The target was a methyltransferase of the UbiE/COQ5 family from Acidobacterium capsulatum, and the binder was a minibinder of 64 residues.

Target sequence: MHERIFRPEQAHRLEDPARLEWLPPHDIMQAMDVEPGQTIADVGAGTGYFTLPLARQIGLHGVVYAVDVQSEMLGWIREKIERDAVFNIQLVHAEAHATQLPEECCDLFFLANLWHELDDREATLHEAMRVLKPEGRIAILDWRPDVEREFGPPLDHRLSVESCVSELQQADFAATVIKDIGRYHWLVQGAR

Starting binder sequence: MDEETKEFLREIKEIMDKMVEKGKPDREEFYAVLYYYYEKINKELVVIAYRFMQQFFLILRRLQ

Computed backbone of the complex, before any changes:
Amino acid sequence: MHERIFRPEQAHRLEDPARLEWLPPHDIMQAMDVEPGQTIADVGAGTGYFTLPLARQIGLHGVVYAVDVQSEMLGWIREKIERDAVFNIQLVHAEAHATQLPEECCDLFFLANLWHELDDREATLHEAMRVLKPEGRIAILDWRPDVEREFGPPLDHRLSVESCVSELQQADFAATVIKDIGRYHWLVQGAR
Amino acid sequence: MDEETKEFLREIKEIMDKMVEKGKPDREEFYAVLYYYYEKINKELVVIAYRFMQQFFLILRRLQ
């Protein structure tokens, strides 16, 4: 019986290279207007698929807070940091609704493929409002429910872009749907 | 210990002293020192300094 012993290099080998074709980080970061010097919370960072590209894009004058509830995921990100020498990343073991980040410290609060899994989306939006600078924004990238299930979670676990917009508006964000994100995802930004 | 390594450790200490004086983290100078020395000294020492300072940042944030 295989227990949960995952070596960090095995985590890297488990990442599907096809993901770069249908969810390229550069295109998503460009759509979110990620700029040098920004402070970004990568919430639900996982194995760091967006964490490292974000840190490279913002450069040493910026920082990415890689937030994840699973210390094991943060361990995999730490190994990528050390392997690739991308040091402007801070690992945060916390829940999305209680990140432990300072108030008004982030330009961007980013959730990739997490929105459909959150137990308390309202609490998470309140935490985003606390952590974001007055001119900051939340960005939510998640799976479309209206496409074939080739990748990602079961279709009935996915949430509609319209429901995300509604929840953002109820939390006092000015929501905007960003078009042309590819086949499998939608992206919504909320201005504080 | 070679001279580059001594200089690295002195710069780390100076950064820590400044953060203690201010009572809050200052990440920009720290990252710049890590990026500068990573190709100049033992890479494991740079990684250890990175790990140590992450805990130091956490301590400073909690004291505020």

All structures and effects reported here were computed from modelled interfaces; none was measured by experiment.

The starting design served as the first running best, and the first variant carried R27E, an edit near the beginning of the binder's second helix. Introducing R27E into the binder kept its predicted affinity for the target about where it was. R27 had lain against the target's V63 and Y65 and hydrogen-bonded to Y65. E27 kept that hydrogen bond, added one to the target's Q90, and gave up the contact with V63. The binder's R61 also gained a hydrogen bond to Q90. The new polar contacts may simply have offset the lost contact with V63. The edit was not carried forward.

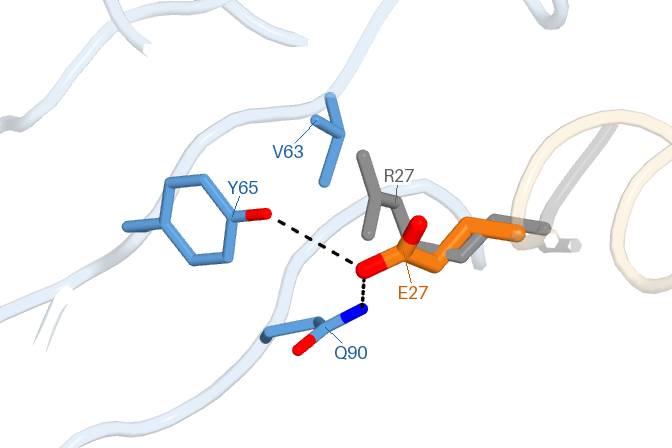
R27E on the binder, with the old side chain in gray, the new one in orange and the target's V63, Y65 and Q90 in blue. Each close-up shows one of several predicted models, with close polar atoms joined by dashes; a bond that most other predictions lack is treated as absent in the text.

The next variant changed the neighbouring residue, E28V. The E28V form of the binder was predicted to grip the target about as tightly as the running best. E28 had both touched the target's H61 and hydrogen-bonded to it; V28 kept only the touch, since valine's side chain cannot hydrogen-bond. The prediction suggests that this one polar contact, at a loop residue of the target, contributed little. E28 was retained.

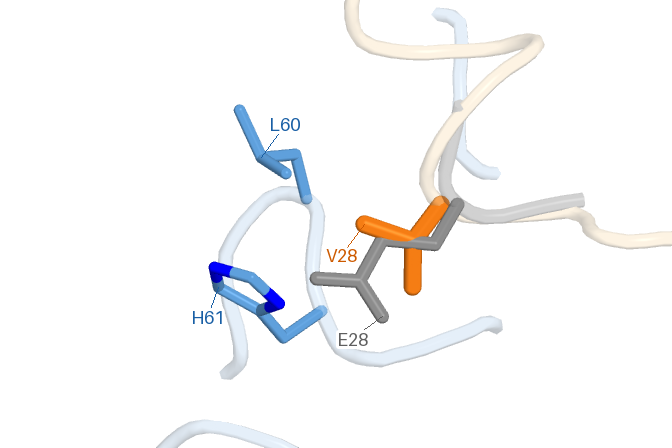
E28V on the binder, beside the target's L60 and H61.

Position 27 was then revisited with R27H. The predicted binding call for R27H against the target was a gain, and the edit was carried forward. H27 made the same kinds of contact as E27 had: hydrogen bonds to the target's Y65 and Q90, and contact with the side chain of Q90. R61 again gained its hydrogen bond to Q90. The contacts therefore do not explain why histidine was favored over glutamate. The absence of a full negative charge is one possible reason.

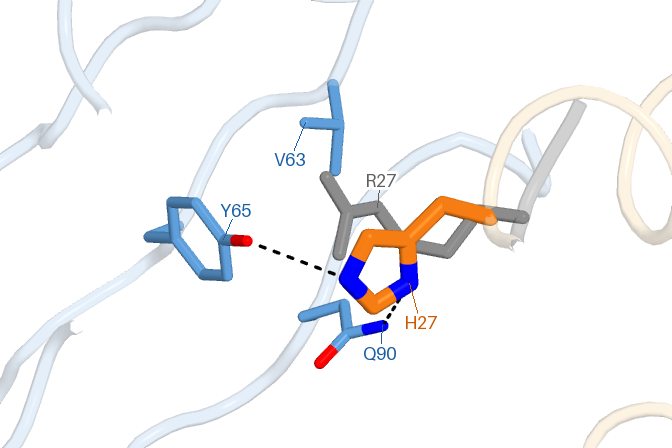
R27H on the binder, with the target's V63, Y65 and Q90.

R61L followed, near the end of the third helix. With R61L in place, the target was predicted to be engaged far better than by the running best, and leucine was kept. The edit gave up the hydrogen bond from R61 to the target's Q90 and placed L61 against P102, one nonpolar side chain against another. Nearby, H27 exchanged its hydrogen bond to Q90 for contact with V63, while Q54 gained hydrogen bonds to Q90 from both its backbone and its side chain. The likely benefit was a greasy contact in place of a charged residue, with Q90 left to Q54.

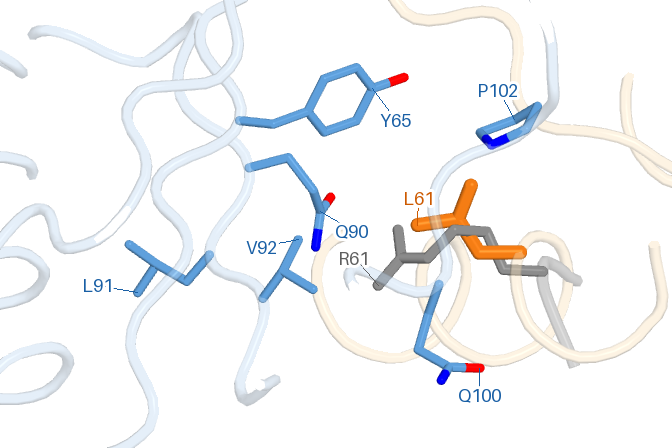
R61L on the binder, among the target's Y65, Q90, L91, V92, Q100 and P102.

Y31S came next, in the middle of the second helix. It was predicted binding to the target that was assessed for the Y31S variant, and the variant bound less strongly than the running best. Y31 had rested against the target's V63, F87 and N88. S31 kept only slight contact with L60, F87 and N88, probably because serine is too small to replace the aromatic ring. Tyrosine stayed.

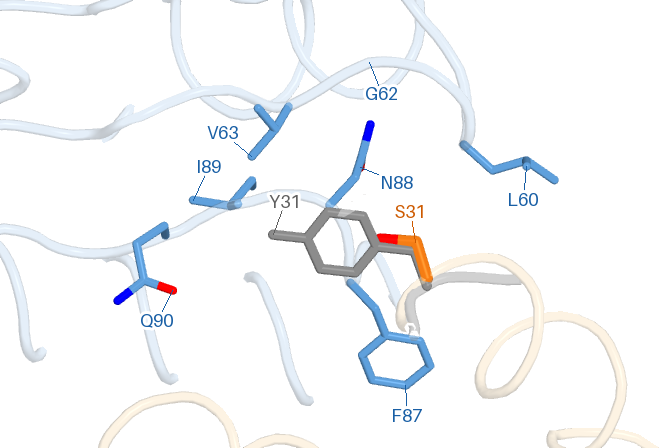
Y31S on the binder, with the target's L60, G62, V63, F87, N88, I89 and Q90.

One helical turn further on, Y35T was tried. With Y35T, the predicted affinity of the binder for the target fell. Y35 had covered the target's L60, V86 and F87 while hydrogen-bonding to the backbone of F87 and to N88. T35 retained only faint contact with L60 and F87, and both hydrogen bonds were gone. Threonine is polar but small, so its hydroxyl group apparently could not make up for the lost ring. Y35 was retained.

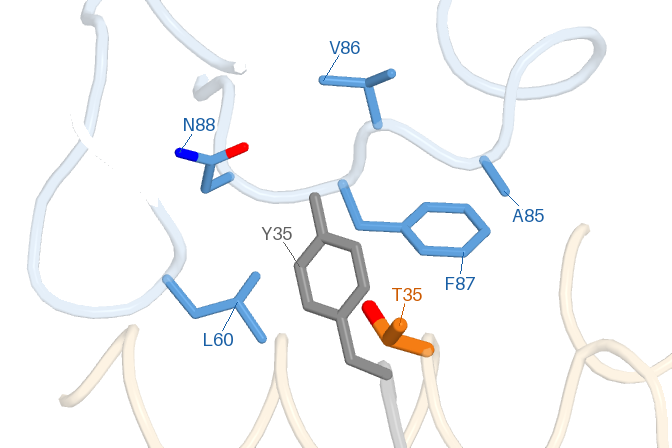
Y35T on the binder, beside the target's L60, A85, V86, F87 and N88.

Three edits were then combined: Y38I on the second helix, with R51F and L58F on the third. Introducing Y38I, R51F and L58F into the binder sharply lowered its predicted affinity for the target. Before the change, Y38 had sat against the target's A85 and F87, R51 had formed a salt bridge with E82, and L58 had lightly touched Q90 and L91. The model found no reliable placement for the variant, so its new contacts cannot be read. Losing the positive charge opposite E82 may have contributed, but the three effects cannot be separated. None of the edits was kept.

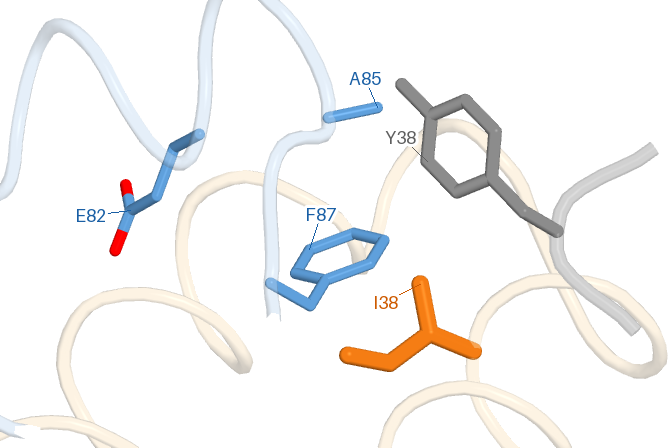
Y38I on the binder, with the variant laid onto the earlier design's pose near the target's E82, A85 and F87.

A second triple variant, confined to the third helix, carried V47L, F57I and L58N. The V47L, F57I, L58N form of the binder was predicted to grip the target more tightly, and all three edits were carried forward. L47 kept the contact with the target's E82 and reached F87 as well. I57 still lay against Q90, as F57 had. N58 replaced the light touch of L58 with hydrogen bonds to Q90 and to the backbone of L91, and R51 added contact with E82 to its salt bridge. A polar side chain plausibly suits the exposed groups at position 58, but the gain belongs to the set.

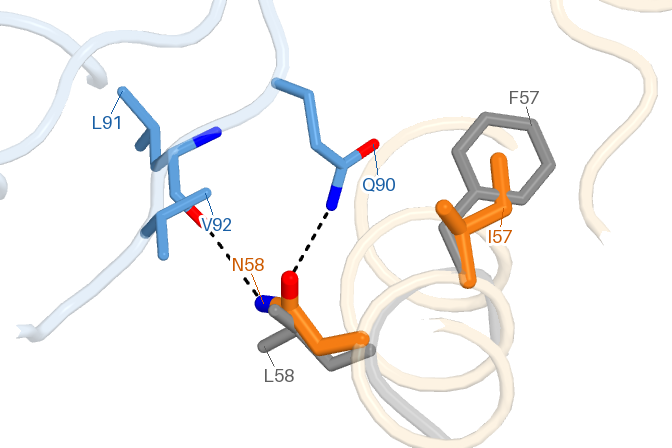
L58N and F57I on the binder, with the target's Q90, L91 and V92.

The next variant returned to the second helix with E28V, Y35I and Y38W. The predicted binding call for E28V, Y35I and Y38W against the target was a large loss. The edits put at risk the hydrogen bond from E28 to the target's H61, those from Y35 to N88 and the backbone of F87, and the contact of Y38 with A85 and F87. The model again gave no dependable pose. E28V had been neutral alone in an earlier background, so suspicion falls more on the two tyrosine positions, though no variant proves it. The running best was unchanged.

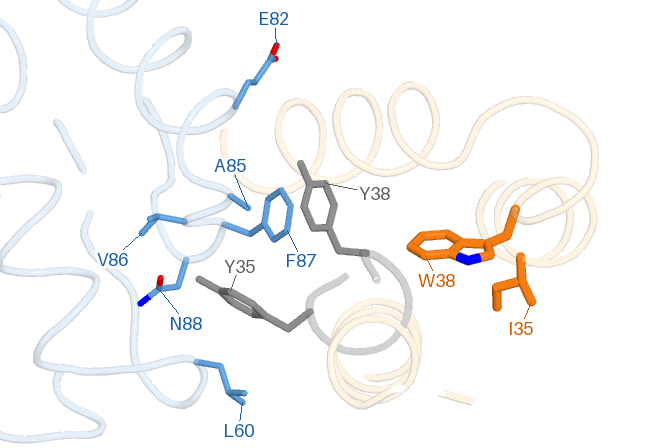
Y35I and Y38W on the binder, with the variant laid onto the earlier design's pose near the target's L60, E82, A85, V86, F87 and N88.

H27L, Y31F and Y50V were then introduced together. With H27L, Y31F and Y50V in place, the target was predicted to be engaged far worse than by the running best. H27 had hydrogen-bonded to the target's Y65, and Y50 to the backbone of I89 while also covering I81 and F87. Y31 had lain against V63, F87 and N88. All three replacements are nonpolar, so lost hydrogen bonding is a reasonable suspect. However, no trustworthy pose emerged, and the share of each edit is unknown. All three were dropped.

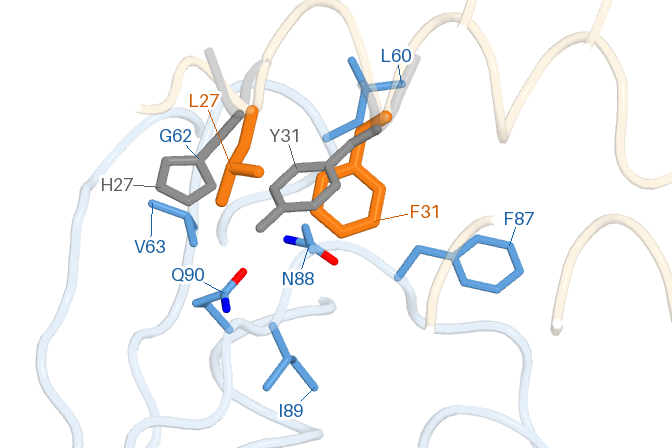
Y31F and H27L on the binder, with the variant laid onto the earlier design's pose near the target's L60, G62, V63, F87, N88, I89 and Q90.

L34V, on the second helix, was a milder change between two nonpolar residues. It was predicted binding to the target that was assessed for the L34V variant, and the variant bound more strongly than the running best. V34 still met the target's F87, as L34 had. Meanwhile Y50 gained a hydrogen bond to the backbone of F87, and R51 lost its added contact with E82 but kept the salt bridge. The smaller valine may have let Y50 settle better. V34 was carried forward.

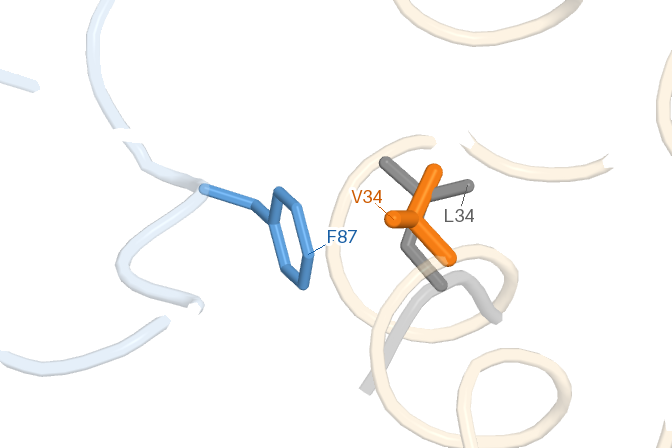
L34V on the binder, facing the target's F87.

Q54N shortened a polar side chain on the third helix. With Q54N, the predicted affinity of the binder for the target stayed about where it was. Q54 had hydrogen-bonded through its side chain to the target's Q90 and to the backbones of I89 and L91. N54 lost all of these but kept the backbone hydrogen bond to Q90 and the contact with that residue. The binder's R62 gained a hydrogen bond to Q100, which may have compensated in part. Glutamine stayed.

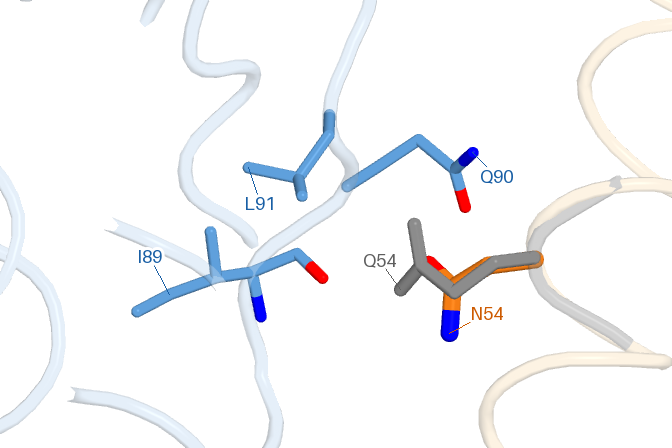
Q54N on the binder, with the target's I89, Q90 and L91.

N42D lay in a loop of the binder. Introducing N42D into the binder left its predicted affinity for the target essentially unchanged. Neither N42 nor D42 had a steady contact with the target, so even a new negative charge had little nearby to act on. The edit was not adopted.

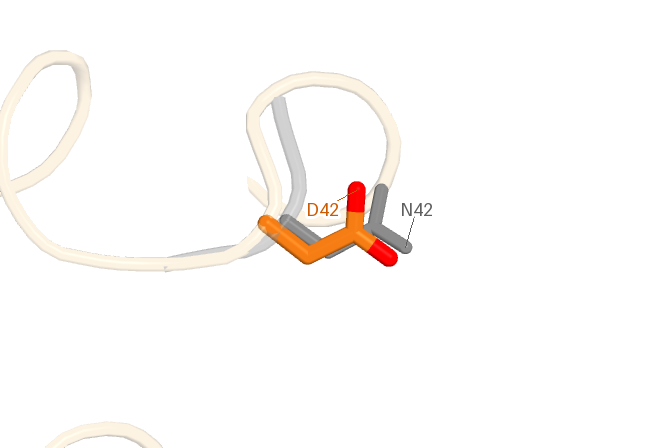
N42D on the binder, where no target residue is close enough to be drawn.

G23I and P25A, both in a loop, were next joined to Y31S. The G23I, P25A, Y31S form of the binder was predicted to grip the target far less tightly. G23 and P25 had no steady contact with the target, whereas Y31 had touched V63, F87 and N88. No reliable pose was obtained. Glycine and proline often shape loops, so replacing them may have disturbed the binder itself, but the variant cannot separate that from the loss of Y31. The running best stood.

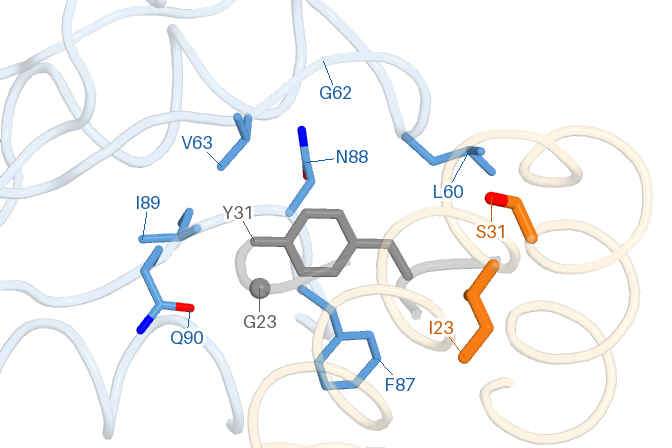
Y31S and G23I on the binder, with the variant laid onto the earlier design's pose near the target's L60, G62, V63, F87, N88, I89 and Q90.

Y31S also appeared with T5S, on the first helix, and D26S, in a loop. The predicted binding call for T5S, D26S and Y31S against the target was no change. Positions 5 and 26 had no steady target contact before or after. S31 gave up the contacts of Y31 but hydrogen-bonded to the backbone of F87, while Y50 lost its own hydrogen bond there. Y31S alone had been unfavorable in an earlier background, and the contacts do not settle why it was tolerated here. The running best was retained.

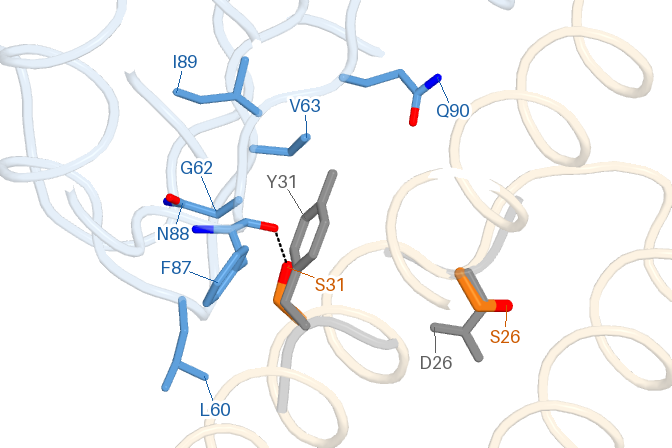
Y31S and D26S on the binder, with the target's L60, G62, V63, F87, N88, I89 and Q90.

The overall best was thus the design carrying R27H, R61L, V47L, F57I, L58N and L34V, predicted to bind far better than the starting design.

Final binder sequence: MDEETKEFLREIKEIMDKMVEKGKPDHEEFYAVVYYYYEKINKELVLIAYRFMQQFINILLRLQ

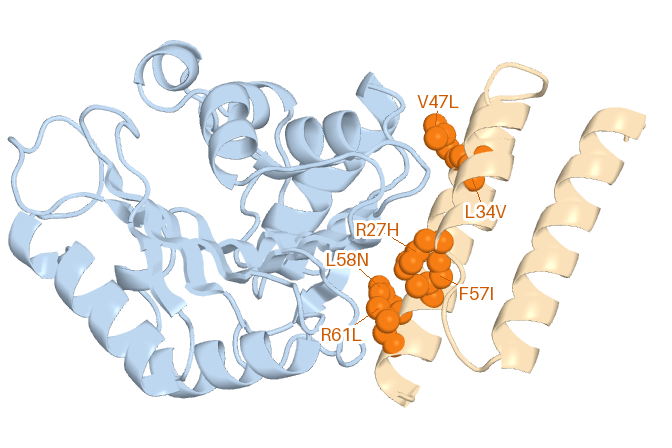
The whole final complex, with the target in pale blue, the binder in pale orange and the side chains that differ from the start as orange spheres.

Taken together, the predictions favor a binder that surrounds the target's F87 with aromatic and nonpolar side chains and meets the strand from I89 to L91 with polar ones. On the second helix, Y35 had the clearest support as a large side chain that also hydrogen-bonds. Y31 was favored over serine in one background but not in another. Y38 and Y50 make similar contacts with F87, though they were changed only within combinations. Valine suited position 34, and histidine was preferred at 27 over arginine or glutamate. On the third helix, leucine at 61 against P102 had the strongest support. L47, I57 and N58 were favored as a set, and R51 offers a positive charge to E82, a role never tested alone. Positions 28 and 54 tolerated the single changes tried. The predictions advise against shrinking Y35, and against replacing several contact residues at once, since such combinations often lost the modelled pose and hid which edit was at fault.